# Replacements in a minibinder against a MarR family regulator

The target is a DNA-binding MarR family transcriptional regulator from Actinoplanes.

Target sequence: MSSGANPLALEKQVGYALSLASRAVVAVYRPLLTAVGLTHAQYLVMLALWQHGPMSVRRLGRLLQHDSGTLSPLLQRLEALGFVRRDRDPADQRGVTVTVTAEGYVLRSRVESIPSAVQDRLGMPVEEIEHLHAVLGDVVAVARSAASEETPR

Starting minibinder: MIAELIKMAHKYGDTKDPDKRVRGFEYVESQLDKVTVEEAIFLASLMIKYLSKVKGHEDAKKLKAKLQRRKKEFEELLQ

Computed backbone of the complex, before any changes:
Amino acid sequence: MSSGANPLALEKQVGYALSLASRAVVAVYRPLLTAVGLTHAQYLVMLALWQHGPMSVRRLGRLLQHDSGTLSPLLQRLEALGFVRRDRDPADQRGVTVTVTAEGYVLRSRVESIPSAVQDRLGMPVEEIEHLHAVLGDVVAVARSAASEETPR
Amino acid sequence: MIAELIKMAHKYGDTKDPDKRVRGFEYVESQLDKVTVEEAIFLASLMIKYLSKVKGHEDAKKLKAKLQRRKKEFEELLQ
């Protein structure tokens, strides 16, 4: 019986596995976030702003790995929900600053149980979640380094 | 309480009059011991951002420096 090792088999592609894992985990968040009126992408923006305070759109895009075409509609929807404001900085005409409103700050208490609820629904011990997070951090660092090495002129 | 203080910070941060902004932020600063440590850090960060937009105003610079010091003190309490 041959091994059947196919290097092009879809299920063996680590990029595909990561894409599936991302979608599957986001699906666990979705019912919990719908209860508070947020998408997962909106939730990540709010997490960043609660943690770091006021932030330029440029810095927020770097942190969340969004270009302006993805980030601008997301911020527009959060602004329409009354959770954030976008203000042009008069001292820096090139920058737009995102700040959290009173309503956006109060939202924080409504989501504080979501991380533990997701962990419970996954059924993974906290030690396994922490290990997974560390491995994923290493993967991101290695992949970013490898991607930046290409491009001969 | 936190919601009211954030509304005040935005209200006074939106004013064109830097003296009014400073007076309003002095009140909010005086309330930082009445909220949680995380809330105080958040309010200080917001006011520091609004004060960074003020140029050539000595009271705004003094208040910004005071808020930066208090924010650091609150951050040390979280450790």

Every structure described here, and every effect on binding, comes from computation rather than experiment.

## Variant 1

The starting design, the first parent, receives K to M at position 7, D to Q at 14 and E to I at 39. In the parent, K7 rests against target A102, D14 forms a salt bridge with target R85, and E39 lies against target Y105.

The variant is predicted to bind far worse and is dropped. It has no reliable pose from which to read contacts. Neutral glutamine cannot supply the charge that pairs with R85, which may contribute.

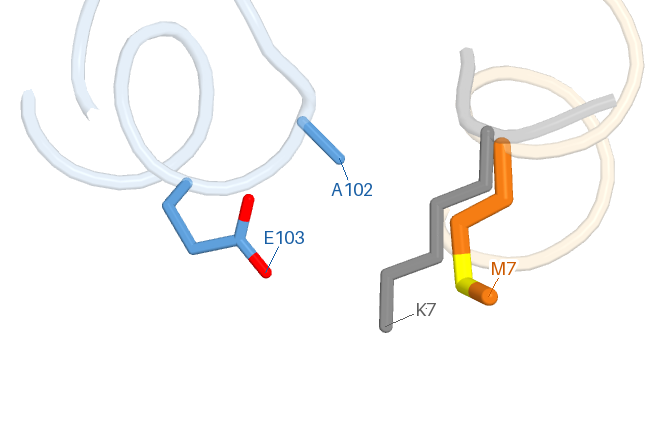
K to M at position 7, overlaid on the parent's pose near target A102 and E103, with the old side chain gray, the new one orange and target residues blue. Throughout, dashed lines are the polar contacts of just the one model drawn; the discussion ignores those that don't recur across predictions.

## Variant 2

The replacements are H to N at position 10, K to D at 49 and Y to F at 50. H10 hydrogen-bonds to target R85 and the V100 backbone. K49 contacts target P54 and T97, hydrogen-bonding to the latter, while Y50 grazes target R85 and D87.

Predicted affinity falls sharply. N10 only brushes its partners, D49 keeps P54 alone, and F50 has no lasting contact. The shorter side chains at 10 and 49 probably cannot reach their hydrogen-bond partners.

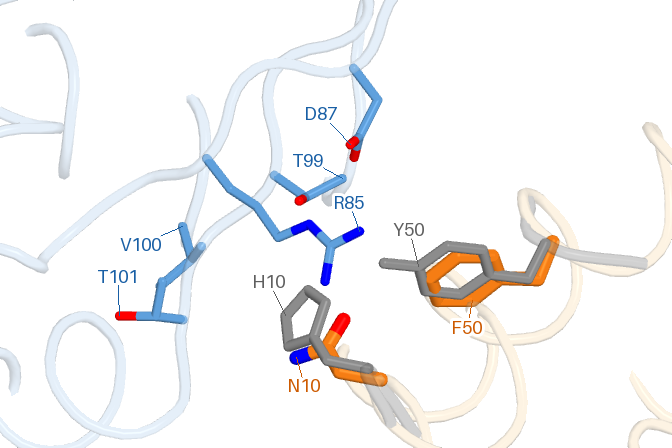
H to N at position 10 and Y to F at 50, with target R85, D87 and V100.

## Variant 3

This variant carries I to K at position 6 and S to W at 45. I6, in the first helix, sits against target A102 and Y105. S45, in the third, just reaches target P54.

The pair is predicted to be strongly deleterious, and no dependable pose emerges. Lysine may be bringing charge into a nonpolar contact, or tryptophan may need more room than serine leaves.

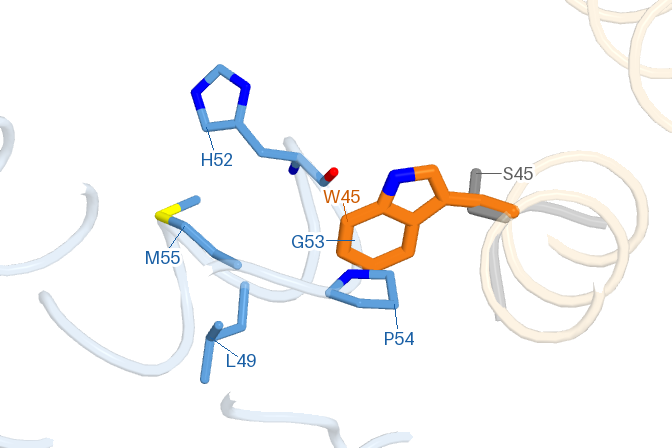
S to W at position 45, overlaid on the parent's pose near target H52, G53 and P54.

## Variant 4

The starting design now takes M to P at position 1 and E to D at 38. M1 has no persistent target contact, and E38, in the third helix, forms a salt bridge with target R108.

The variant is predicted to bind better and becomes the parent. P1 stays clear of the target and D38 keeps the bridge, so the contacts offer no explanation. The shorter acid might hold the charge pair with less flexibility, but its effect cannot be separated from that of the proline.

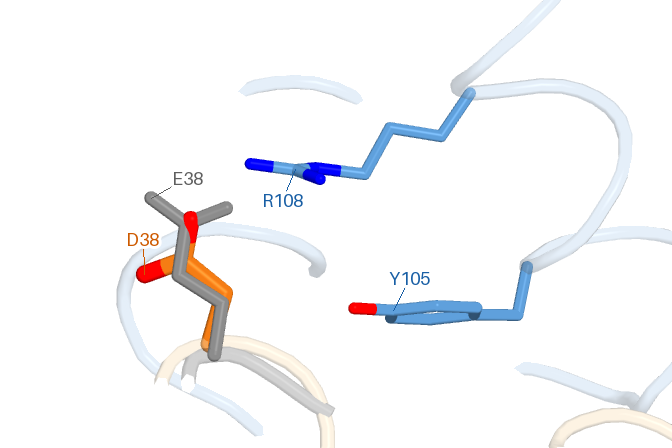
E to D at position 38, with target Y105 and R108.

## Variant 5

Three replacements fall in the third helix: E to F at position 39, K to Y at 49 and K to Y at 53. In the parent, E39 contacts target Y105, K49 contacts target P54 and T97, and K53 skims target D87.

Predicted affinity rises, and this variant is the new parent, carrying P1 and D38 with it. F39 lies against Y105, Y49 adds target T99 to P54 and T97, and Y53 meets target P90. Aromatic rings plausibly cover these uncharged surfaces better than flexible, charged side chains do, though each ring's share is unknown.

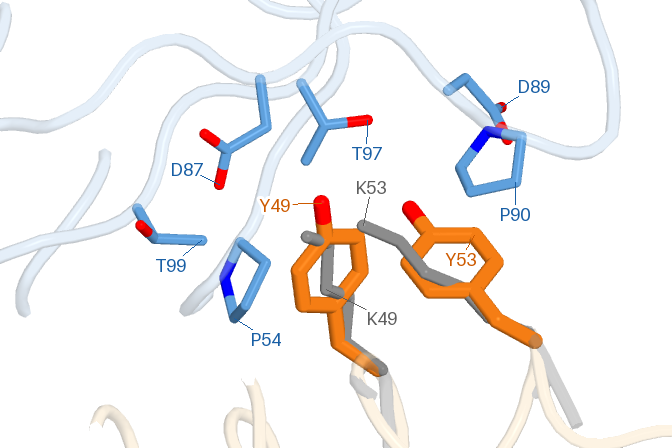
K to Y at positions 49 and 53, with target P54, P90, T97 and T99.

## Variant 6

Next come A to L at position 3 and L to M at 46. A3 makes marginal contact with target A102 and V106, and L46 presses on target T99.

The combination is predicted to be deleterious, so the parent stays. L3 sits more firmly on A102 and V106, and binder Y53 picks up target D89, but M46 trades T99 for P54. The lost T99 contact may outweigh the additions.

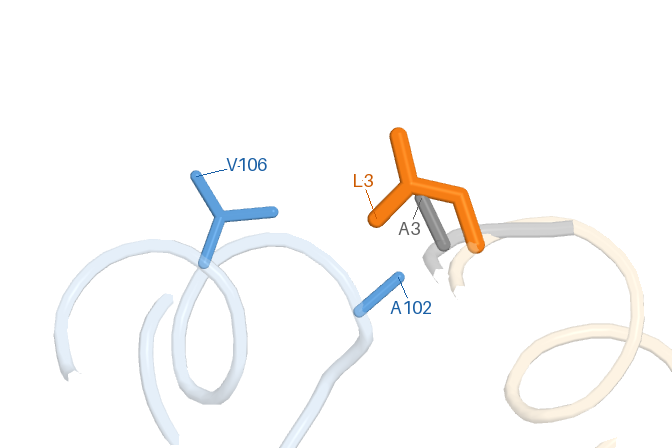
A to L at position 3, with target A102 and V106.

## Variant 7

The replacements are K to Q at position 7, S to N at 45 and L to E at 46. K7 touches target A102, S45 grazes target G53 and P54, and L46 covers target T99.

The variant is predicted to bind much worse. Q7 leaves the target, N45 skims target residues 51 to 54, and E46 moves to P54. Binder Y49 loses T99 while gaining a hydrogen bond to T97, and Y53 reaches target A91. Binder H10 loses its bond to R85, and D14 comes near the like charge of target D87. Putting an acid in place of leucine may unsettle this whole region.

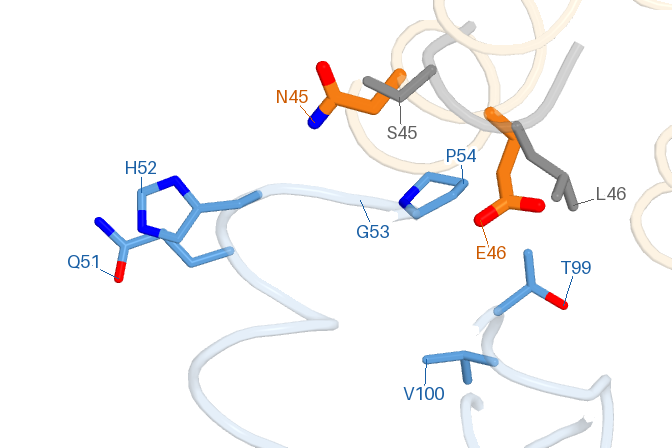
S to N at position 45 and L to E at 46, with target G53, P54 and T99.

## Variant 8

This variant combines H to N at position 10, D to S at 14 and Y to H at 49. H10 and D14 both engage target R85, H10 also bonds to the target V100 backbone, and Y49 spans target P54, T97 and T99.

Predicted affinity drops steeply, and the binder has no trustworthy placement. Changing both partners of R85 probably removes a polar anchor, and the smaller ring at 49 may add to the loss.

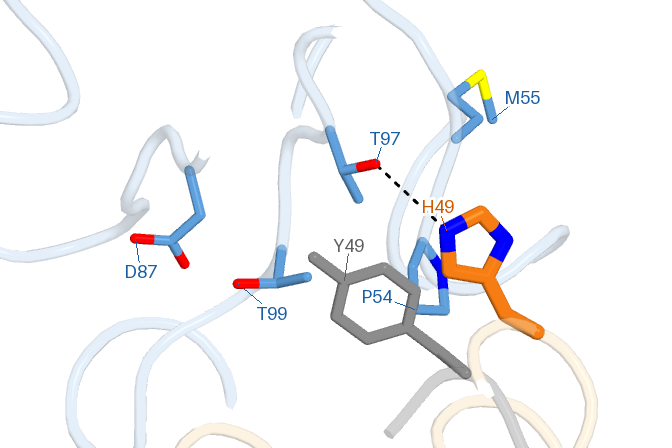
Y to H at position 49, with target P54, T97 and T99.

## Variant 9

Two earlier replacements are paired: K to M at position 7 and Y to F at 50. K7 lies against target A102, and Y50 lightly touches target R85 and D87.

The variant is predicted to bind worse. M7 only grazes A102, and F50 keeps just a faint contact with D87. The lysine's charge near target E103, or the tyrosine's hydroxyl near R85, may matter more than these modest contacts suggest.

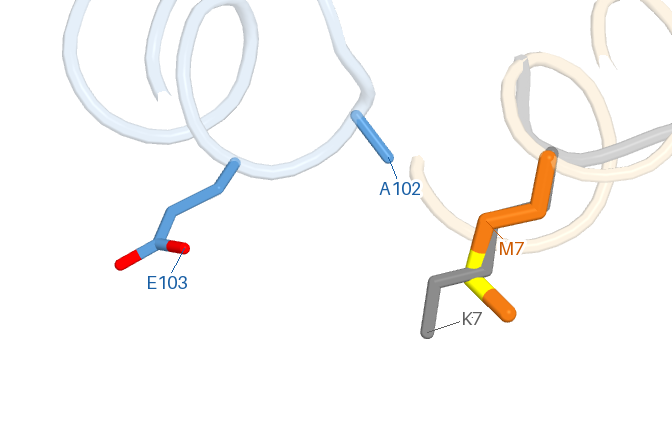
K to M at position 7, with target A102 and E103.

## Variant 10

Here the replacements are S to L at position 45 and Y to F at 53. S45 is at the edge of target G53 and P54, and binder Y53 rests on target P90.

Predicted affinity falls. F53 retains P90 and L45 settles against target G53, but binder H10 loses its hydrogen bond to R85. Extra bulk at 45 may shift the binder enough to disturb that bond.

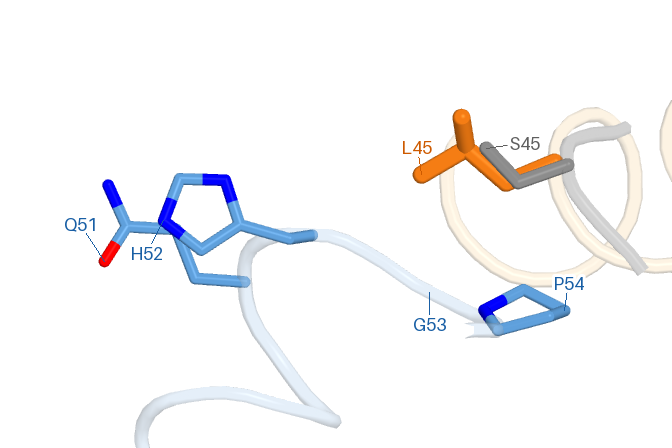
S to L at position 45, with target H52, G53 and P54.

## Variant 11

Two reversions, P to M at position 1 and Y to K at 53, accompany Q to K at 68 in the fourth helix. Of the old residues, only Y53 has a steady target contact, with P90.

The set is predicted to be neutral, and the parent is retained. K53 lies against target D89 instead, while M1 and K68 stay off the target. Unless effects cancel, this suggests that the earlier predicted gains owe more to D38 and to F39 or Y49 than to P1 and Y53.

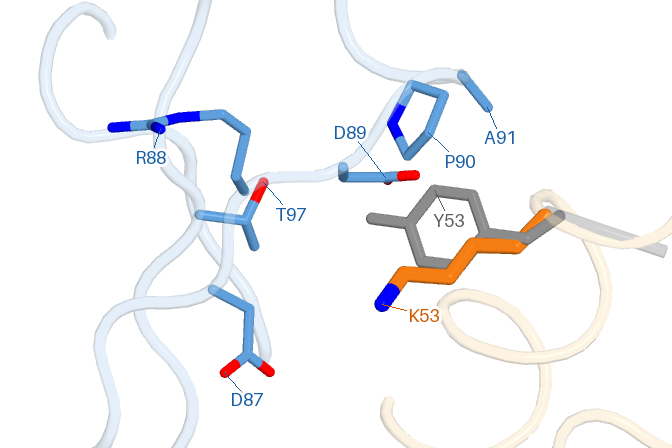
Y to K at position 53, with target D87, D89 and P90.

## Variant 12

The parent receives K to D at position 7, F to L at 42 and Y to W at 53. K7 contacts target A102, F42 spans target V100 and Y105, and Y53 contacts target P90.

These replacements are predicted to be deleterious. W53 covers both D89 and P90, and binder I6 gains target T101, but D7 scarcely reaches A102 and L42 loses V100. Leucine may be too small for the space that phenylalanine fills, and an acid at 7 may be unwelcome near target E103.

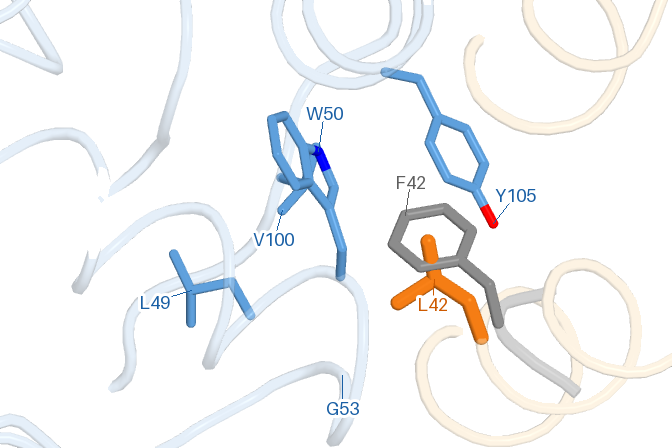
F to L at position 42, with target W50, V100 and Y105.

## Variant 13

This variant has I to Y at position 2, H to D at 10 and F to W at 42. I2 leans on target Y105, H10 bonds to target R85 and the V100 backbone, and F42 contacts V100 and Y105.

It is predicted to bind far worse. W42 keeps both contacts and adds target W50, but Y2 disengages and D10 makes only glancing contact with R85. Despite its complementary charge, aspartate apparently cannot reproduce the reach and hydrogen bonding of histidine.

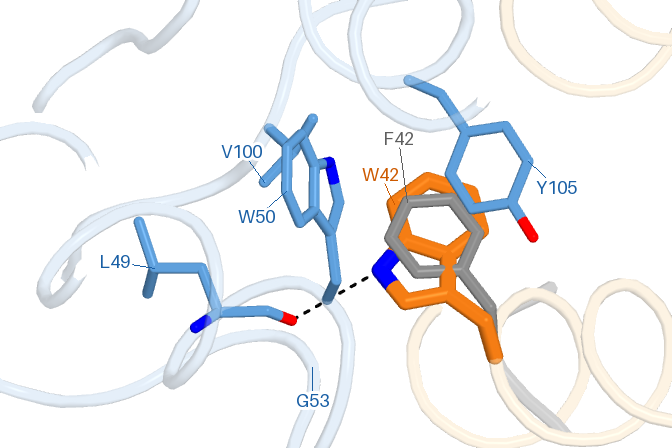
F to W at position 42, with target W50, V100 and Y105.

## Variant 14

The replacements are A to M at position 3, D to E at 14 and F to E at 42. A3 grazes target A102 and V106, D14 pairs with target R85, and F42 covers target V100 and Y105.

Predicted affinity falls greatly, with no well-defined pose. Burying a carboxylate against valine and tyrosine is a likely cost. E14 preserves the charge, but whether its extra length is tolerated remains open.

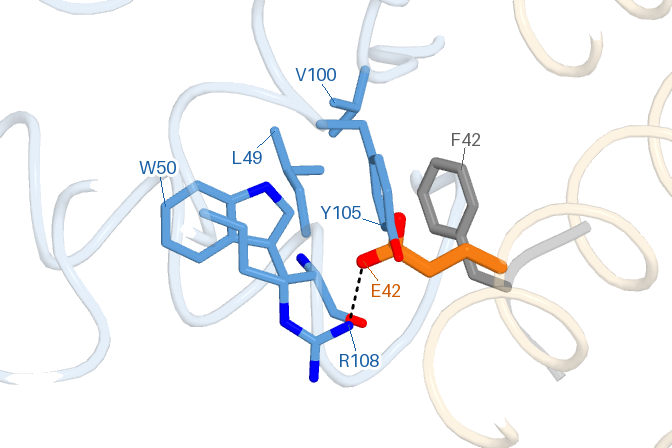
F to E at position 42, with target V100, Y105 and R108.

## Variant 15

I to H at position 2 is combined with Y to L at 50. I2 contacts target Y105, while Y50 brushes target R85 and D87.

The variant is predicted to bind much worse. Neither new residue holds a contact with the target. Histidine, like tyrosine before it, fails to stay on Y105, suggesting that an aliphatic side chain fits better at 2. The loss of Y50 may also contribute.

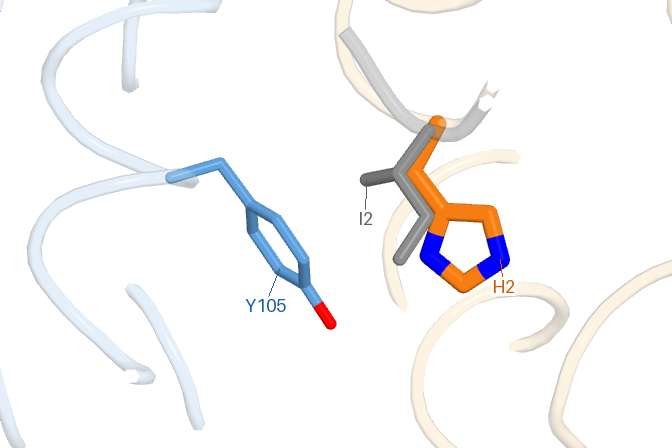
I to H at position 2, with target Y105.

## Variant 16

The replacements are I to L at position 6, K to R at 7 and S to A at 45. I6 contacts target A102 and Y105, K7 contacts A102, and S45 skims target G53 and P54.

Together they are predicted to be strongly deleterious. Yet L6 adds target T101, R7 adds a salt bridge with target E103, and binder F42 gains target W50 and G53, while A45 still grazes P54. These contacts do not account for the result.

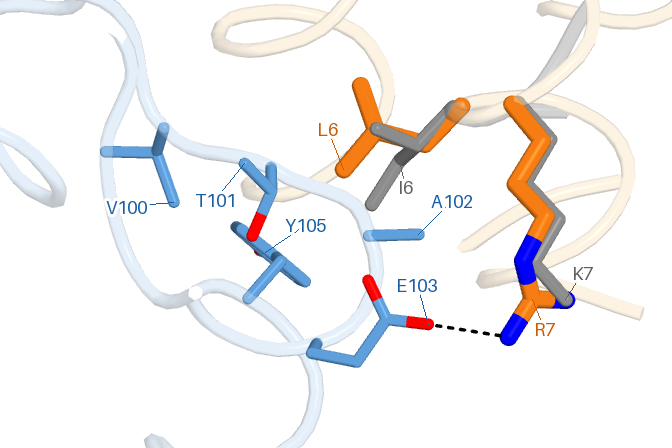
I to L at position 6 and K to R at 7, with target T101, A102, E103 and Y105.

## The final design and what the target favors

Variant 5 is the best overall, with a confidently modelled interface and far better predicted binding than the start. It carries P1, D38, F39, Y49 and Y53.

Final sequence: PIAELIKMAHKYGDTKDPDKRVRGFEYVESQLDKVTVDFAIFLASLMIYYLSYVKGHEDAKKLKAKLQRRKKEFEELLQ

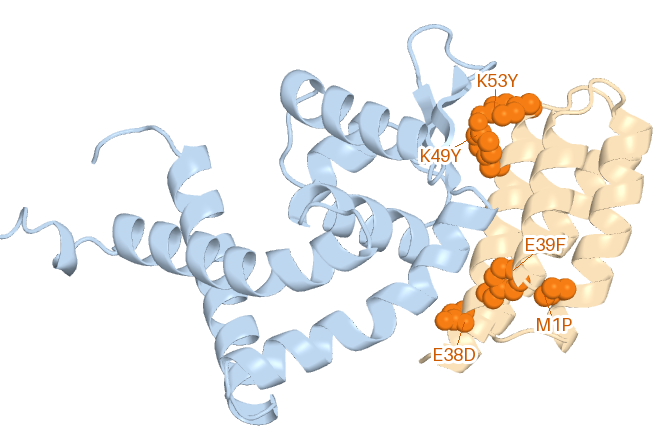
The final complex, with the target pale blue, the binder pale orange and side chains that differ from the start as orange spheres.

The predictions favor nonpolar cover for target V100, A102 and Y105, supplied by binder I2, I6, F39 and F42, with K7 alongside A102. They also favor L46 on target T99 and a broad ring, Y49, across target P54, T97 and T99.

The preferred polar contacts are binder H10 bonding to target R85 and the V100 backbone, D14 pairing with R85, and D38 pairing with target R108. Keeping S45 and Y50 is favored despite their light contacts, while positions 1 and 53 appear more tolerant.

The predictions argue against charge at binder positions 6, 42 and 46, rings at 2, bulk at 45 and shorter side chains at 10, and added contacts alone do not ensure a predicted gain. Because every variant combines replacements, each single-position preference remains an inference.